# Mutating a minibinder against a thioesterase domain

The target was a thioesterase domain-containing protein from Betaproteobacteria, and the binder was a 94-residue helical miniprotein.

Target sequence: MGLPHELGVRLRALAPQKVVAELRVKSAHLNRNRRVGGGVLMALADVMGAAGAIANRPLGFRGGTLESKTNFFAAGTGPVLIAVSVPLHIGRTTSVWQTTIRNKGGRVVAIVTQTQMSLPPSLRSNGADSE

Starting binder: DDDDDSYLEKLTAIVFFFMSLQALIDYAFNDDDDDDDDDDDDDDLLDEIDDDVDLDDVKKFKNILEYLEYLKKNPDKLDKVDKAAKKYFKRINQ

Folding the sequences together gives this model.
């Protein structure tokens, strides 16, 4: 729940067609080889896709990651990683986001494609089909 | 600009707050009486959030971007929501 905040992600831009963030690399992010762990990169990308989705849906809608696929291309290294996410598709109930994570010098570390769900709030009380 | 820097520092906390608050917002919108599996922590947290953020006020905005623009133009409210977000993160990290 507080993972994105504790992870050290800082948003720099939030717009319907673009999300930009930085991850300040900490020792806790590093694996035994002193590289940013793949799990950290996946968590950063999930934050990015979720942020893109929430920027494009009504407040009060529920959300969640339906699918996420990560390709890793290079070692993530400090002092910061730059993540940029753009939509590949924005629909009423789903959106697809491509996040590119780069080292400070611009080298691509990972590319992530995610499908995010956007669903209306659960109906109250009887759960009856009100379609 | 100094105002832009202050806003960007708070942007992260507020957006993550709303991303994390999703289950609590769903609870508030549903108002389900049978969700009386009362762990007092969850109910107290929702009440604190509603006192600080005014969730009915949040519902007036089309999306989070319009709400963030509103907060940017209303620094006192921006500060209240930022404070609520930080209190929430402090509580769940205990």
């Amino acid at each position: 729940m507080g993972l994105p905040h504790e992870l050290g992600v800082r948003l720099r831009a939030l717009a319907p067609q673009k999300v930009v963030a930085e991850l300040r690399v900490k020792s806790a992010h590093l694996n035994r080889n002193r590289r940013v762990g793949g799990g950290v990169l996946m968590a950063l990308a999930d934050v990015m896709g979720a942020a893109g989705a929430i920027a494009n849906r009504p407040l009060g809608f529920r959300g969640g990651t339906l699918e996420s696929k990560t390709n890793f291309f290079a070692a993530g290294t400090g002092p910061v990683l730059i993540a940029v996410s753009v939509p590949l598709h924005i629909g009423r109930t789903t959106s697809v986001w491509q996040t590119t994570i780069r080292n400070k010098g611009g080298r691509v570390v990972a590319i992530v494609t995610q499908t995010q769900m956007s669903l209306p709030p659960s109906l109250r009380s009887n759960g009856a089909d009100s379609e | 600009d100094d105002d832009d820097d202050s806003y960007l520092e708070k942007l992260t906390a507020i957006v993550f707050f709303f991303m994390s608050l999703q289950a609590l917002i769903d609870y508030a919108f549903n108002d389900d009486d049978d969700d009386d599996d009362d762990d007092d922590d969850d109910d107290d947290l929702l009440d604190e959030i509603d006192d600080d953020v005014d969730l009915d006020d949040v519902k007036k905005f089309k999306n989070i971007l319009e709400y963030l623009e509103y907060l940017k133009k209303n620094p006192d409210k921006l500060d209240k929501v930022d404070k609520a977000a930080k209190k929430y993160f402090k509580r769940i990290n205990q």

The site spanned the target's N-terminal segment, a neighbouring strand, the helix carrying Val47 to Ala55, and loops around Leu59 and Pro121. All structures and binding effects here, however plausible, were computed rather than measured.

## 1. Positions 8 and 68

Tried leucine 8 to histidine with leucine 68 to histidine; predicted binding dropped. His8 hydrogen-bonded to the backbone of target Leu11 and Arg12, while His68 lost a faint contact with target Leu14. The new bonds may not have repaid the loss of hydrophobic side chains.

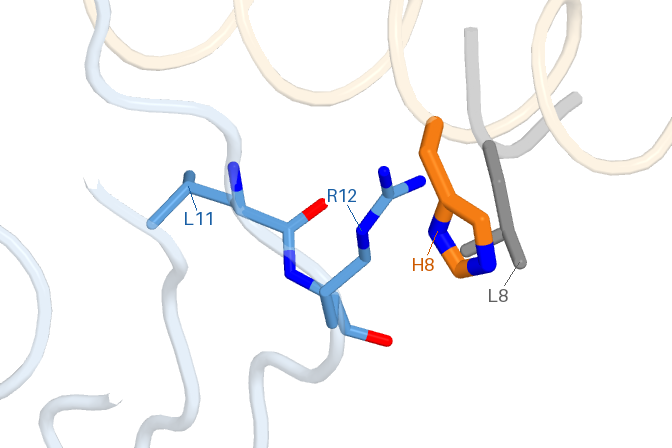
Leucine 8 to histidine beside target Leu11 and Arg12, with the old side chain gray, the new one orange and target residues blue. Dashes in these pictures mark polar contacts in a single prediction; only those that persist from model to model count as bonds in the text.

## 2. Positions 16, 19 and 61

Entry for phenylalanine 16 to tryptophan, methionine 19 to glycine and phenylalanine 61 to arginine: a weaker predicted binder. Phe16 had rested against target Pro4, His5, Val9, Leu11 and Val47; tryptophan kept only Pro4 and Val47. Glycine gave up methionine's packing on target Val47, Ala50, Ala51 and Ile54, probably leaving a hydrophobic gap. Position 61 remained peripheral.

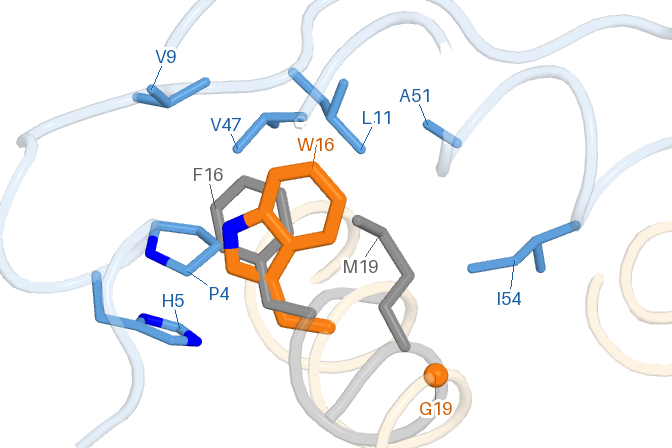
Phenylalanine 16 to tryptophan and methionine 19 to glycine, with target Pro4, Leu11, Val47, Ala51 and Ile54.

## 3. Positions 16, 82 and 93

For predicted binding, phenylalanine 16 to threonine, aspartate 82 to valine and asparagine 93 to serine were together harmful. Small, polar Thr16 reached only target Pro4, and Ser93 lost the hydrogen bond to target Glu6. Either could have mattered; position 82 made no lasting target contact.

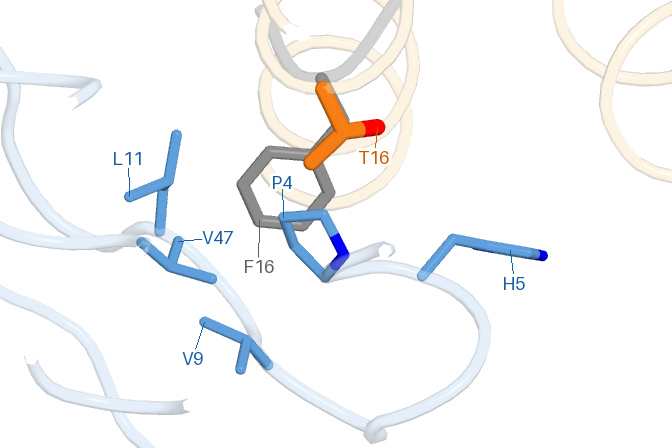
Phenylalanine 16 to threonine, with target Pro4, His5, Val9, Leu11 and Val47.

## 4. Positions 15 and 29

Flag on valine 15 to isoleucine with phenylalanine 29 to arginine: predicted affinity loss. Ile15 kept valine's partners, target Leu11 and Leu14, but Arg29 lost the ring's packing against target Gly60. A flexible, charged chain probably covered that exposed backbone poorly.

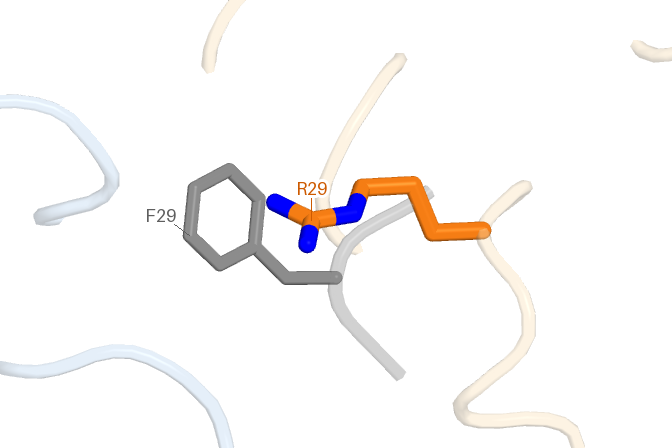
Phenylalanine 29 to arginine, with the old binder laid onto the new pose and no target residue near enough to draw.

## 5. Positions 15 and 31

Tried valine 15 to threonine with aspartate 31 to glutamine; modelled binding held steady. Threonine, shaped much like valine, still met target Leu11 and Leu14, and position 31 stayed off the interface. Neither mutation was kept.

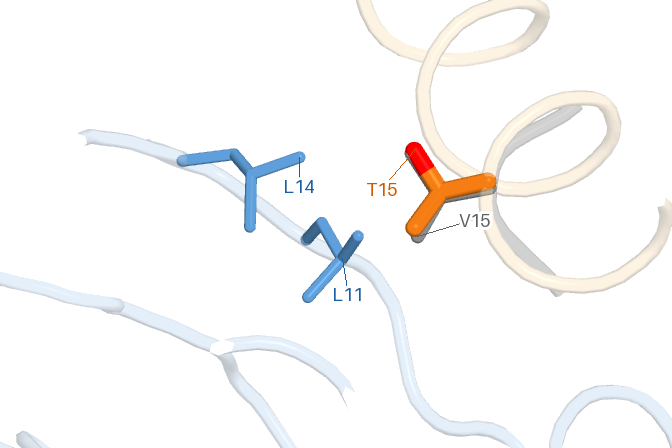
Valine 15 to threonine, with target Leu11 and Leu14.

## 6. Positions 15 and 67

The mutant with valine 15 to methionine and tyrosine 67 to phenylalanine was a poorer predicted binder. Met15 additionally reached target Ala51 and Ile54, while Phe67 no longer grazed target Leu59. Elsewhere, binder Asp26 lost its salt bridge to target Arg62, and binder Ser20 its hydrogen bond to target Met1. The longer side chain may have nudged the helix.

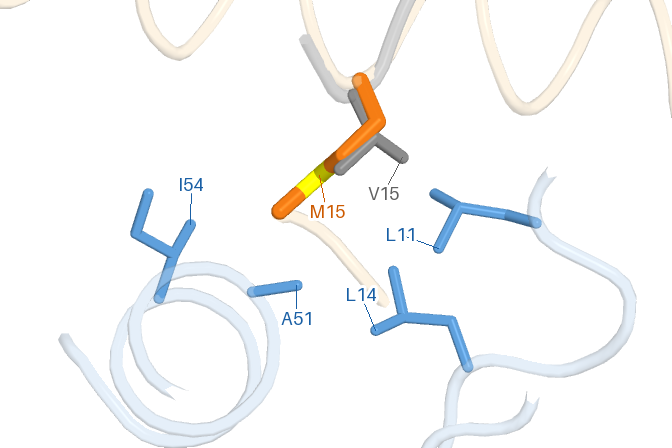
Valine 15 to methionine, with target Leu11, Leu14, Ala51 and Ile54.

## 7. Positions 16, 20 and 30

Phenylalanine 16 to glutamine, serine 20 to isoleucine and asparagine 30 to tyrosine harmed predicted binding. Gln16 retained only target Pro4, Ile20 lost target Met1, and Tyr30 exchanged a hydrogen bond to the backbone of target Ser122 for packing. With losses along the whole site, no single mutation could be blamed.

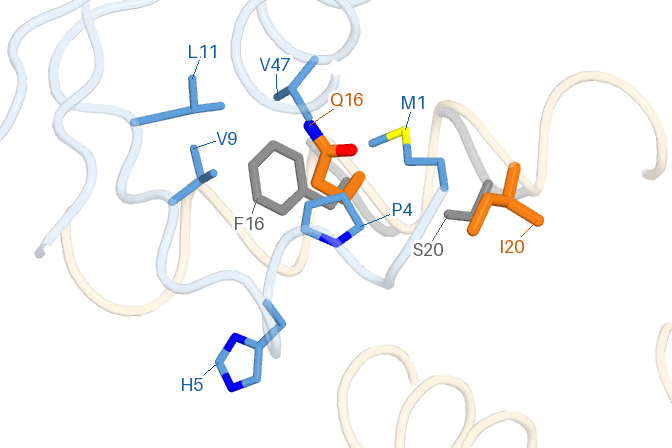
Phenylalanine 16 to glutamine and serine 20 to isoleucine, with target Met1, Pro4, Leu11 and Val47.

## 8. Positions 22, 65 and 92

Flag on glutamine 22 to proline, leucine 65 to valine and isoleucine 92 to lysine: little change in predicted affinity. Val65 preserved the packing on target Leu14, Ala15, Pro16 and Ala55. Pro22 lost hydrogen bonds to target Arg57 and Phe61, and Lys92 left target Met1. A new bond from binder Asn63 to the backbone of target Ala55 perhaps compensated. The mutant was set aside.

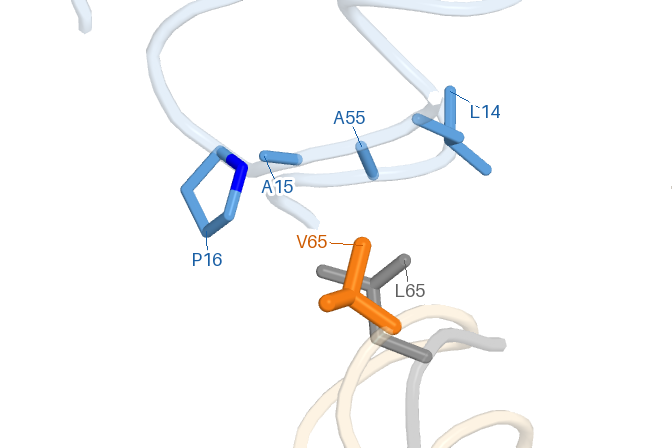
Leucine 65 to valine, with target Leu14, Ala15, Pro16 and Ala55.

## 9. Positions 26 and 89

Tried aspartate 26 to alanine with phenylalanine 89 to isoleucine; predicted binding rose. Alanine surrendered the salt bridge to target Arg62 and a hydrogen bond to target Ser122, but nestled against target Gly60, Arg62 and Pro121. Ile89 lost contact with target Gly2 and His5. A methyl group may have suited the space between the loops better than a carboxylate, which is costly to strip of water. This became the best design so far.

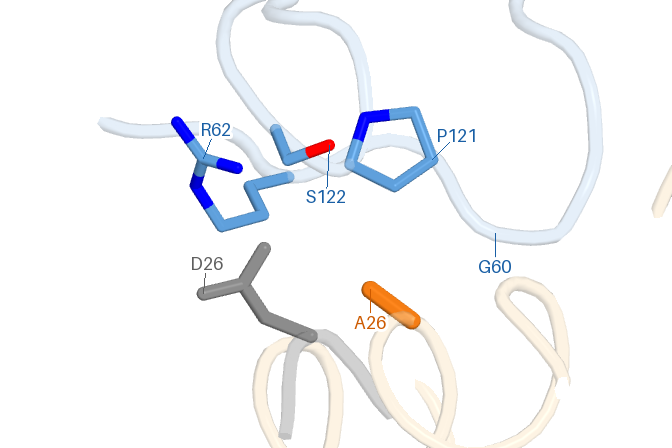
Aspartate 26 to alanine, with target Gly60, Arg62, Pro121 and Ser122.

## 10. Positions 23 and 29

Entry for alanine 23 to aspartate with phenylalanine 29 to tyrosine: an improved predicted binder. Tyrosine kept the ring against target Leu59 and Gly60 and extended to Pro121, plausibly bridging both loops. Asp23 only brushed target Arg62, and binder Asn93 regained its bond to target Glu6. Both mutations were carried forward.

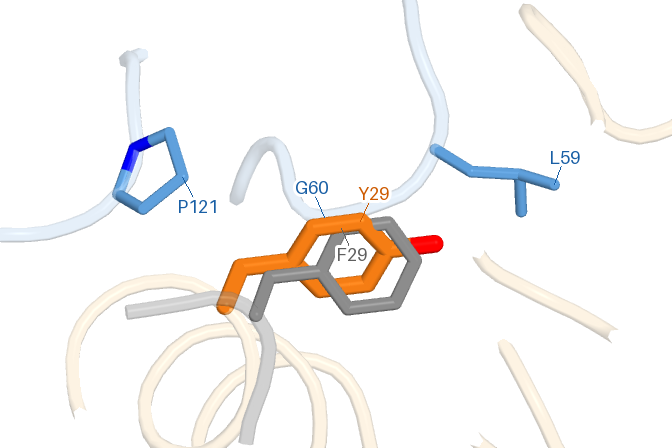
Phenylalanine 29 to tyrosine, with target Leu59, Gly60 and Pro121.

## 11. Positions 16 and 23

For modelled binding, phenylalanine 16 to tyrosine with aspartate 23 to leucine was detrimental. Tyr16 left target Val9, Leu11 and Val47 for Met1 and Gly2, hydrogen-bonding to the Leu3 backbone. Its hydroxyl may have been unwelcome in the hydrophobic patch. Leu23 lost the light touch on target Arg62.

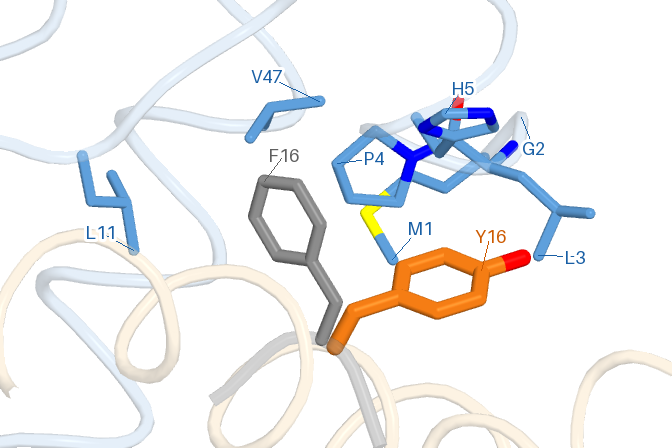
Phenylalanine 16 to tyrosine, with target Met1, Gly2, Leu3, Leu11 and Val47.

## 12. Positions 58 and 63

Flag on valine 58 to alanine with asparagine 63 to leucine: a large predicted affinity loss. The mutant could not be placed reliably on the target. Both original residues had only skimmed target Leu59, and Asn63 also Arg57, so contacts did not explain this. They may have supported the binder's own shape.

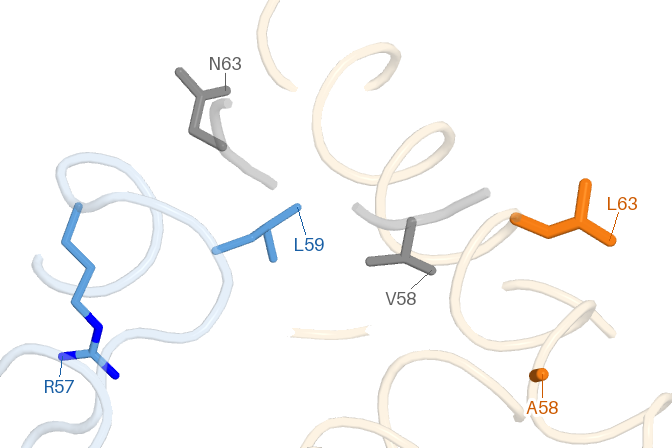
Valine 58 to alanine and asparagine 63 to leucine, laid onto the earlier design's pose, with target Arg57 and Leu59.

## 13. Positions 62 and 64

Tried lysine 62 to tyrosine with isoleucine 64 to glutamine; predicted binding fell sharply. Tyr62 kept the backbone hydrogen bond to target Leu59 and added packing on Pro58. Gln64 still met target Ile54 and now Leu59, but placed a polar amide against hydrocarbon, a possible cost. Binder Phe18 also lost target Leu59.

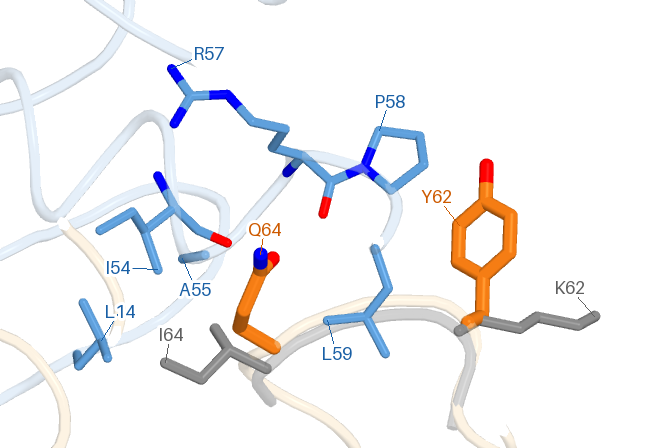
Lysine 62 to tyrosine and isoleucine 64 to glutamine, with target Ile54, Pro58 and Leu59.

## 14. Positions 16 and 33

The mutant with phenylalanine 16 to isoleucine and aspartate 33 to glutamate was an equivalent predicted binder. Ile16 held only target Pro4 and His5, and position 33 stayed clear of the target. The contacts did not explain this tolerance, though isoleucine preserved a purely hydrocarbon side chain. The best design so far stood.

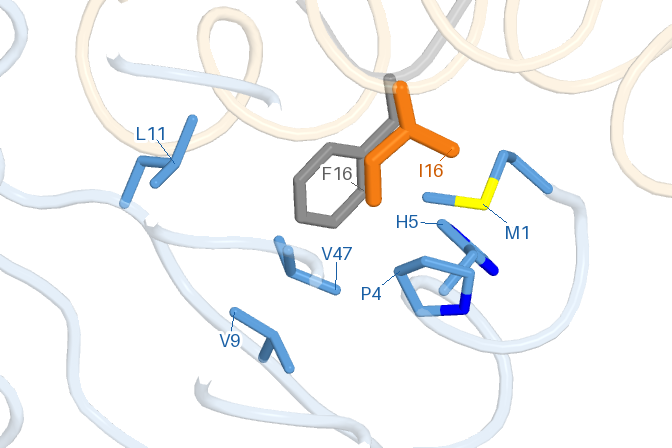
Phenylalanine 16 to isoleucine, with target Pro4, His5, Val9, Leu11 and Val47.

## 15. Positions 5, 9 and 20

Aspartate 5 to glutamate, glutamate 9 to aspartate and serine 20 to leucine together benefited predicted binding. The longer Glu5 formed new salt bridges with target Arg10 and Arg12, while Asp9 maintained the one to Arg10. Leu20 traded hydrogen bonds with target Met1 for packing on Gly2 and Pro4, which isoleucine had not achieved. Charge pairing, packing or both may have helped, and all three mutations were kept.

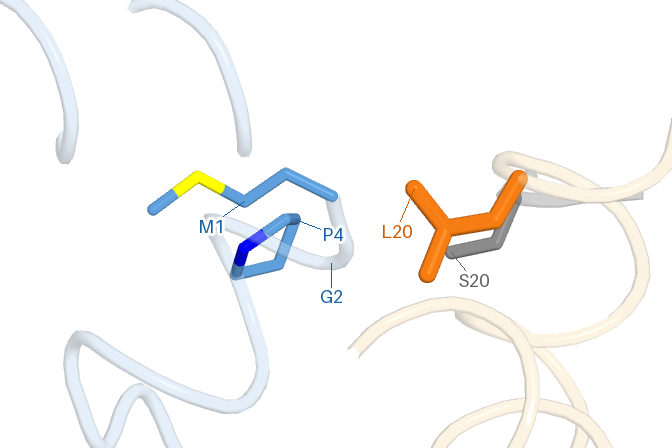
Serine 20 to leucine, with target Met1, Gly2 and Pro4.

## 16. Positions 26 and 67

Flag on alanine 26 to serine with tyrosine 67 to methionine: lower predicted affinity. Ser26 loosened the packing against target Arg62 and Pro121, consistent with a nonpolar preference there. Met67 settled on target Leu59, but binder Glu5 lost its salt bridge to target Arg10. Neither mutation was kept.

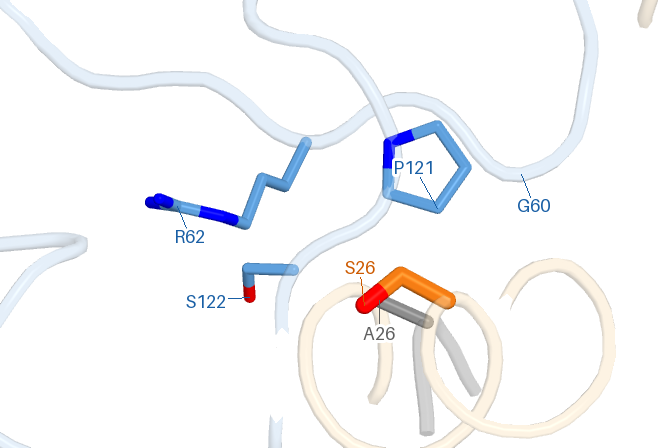
Alanine 26 to serine, with target Gly60, Arg62, Pro121 and Ser122.

## The best design and what the target wants

Mutant 15, which included the mutations from mutants 9 and 10, was the best overall. It had a confidently modelled interface and was predicted to bind far better than the start.

Final binder: DDDDESYLDKLTAIVFFFMLLQDLIAYAYNDDDDDDDDDDDDDDLLDEIDDDVDLDDVKKFKNILEYLEYLKKNPDKLDKVDKAAKKYIKRINQ

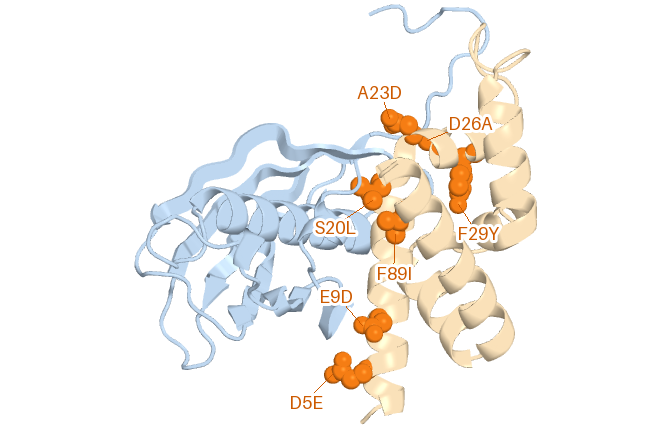
The whole final complex, with the target pale blue, the binder pale orange and side chains that differ from the start as orange spheres.

Since mutations came in groups, individual preferences remain inferences. The predictions favored a hydrophobic centre on the binder's first helix: Phe16, or possibly isoleucine, by target Pro4, compact valine or threonine at 15, Met19 against the target helix, and Leu20 near the target's N-terminus. Binder Ile64 and Leu65 extended this surface over target Ile54, Leu59 and Leu14.

At one edge, they favored acidic binder residues at 5 and 9, facing target Arg10 and Arg12. At the other, they favored small, nonpolar Ala26 and aromatic Tyr29 against target Gly60, Arg62 and Pro121. Changes to avoid, judging by the predictions, included polar or larger residues at binder position 16, glycine at 19, arginine at 29, and above all the paired substitutions at 58 and 63 or 62 and 64, facing the target's Leu59 loop.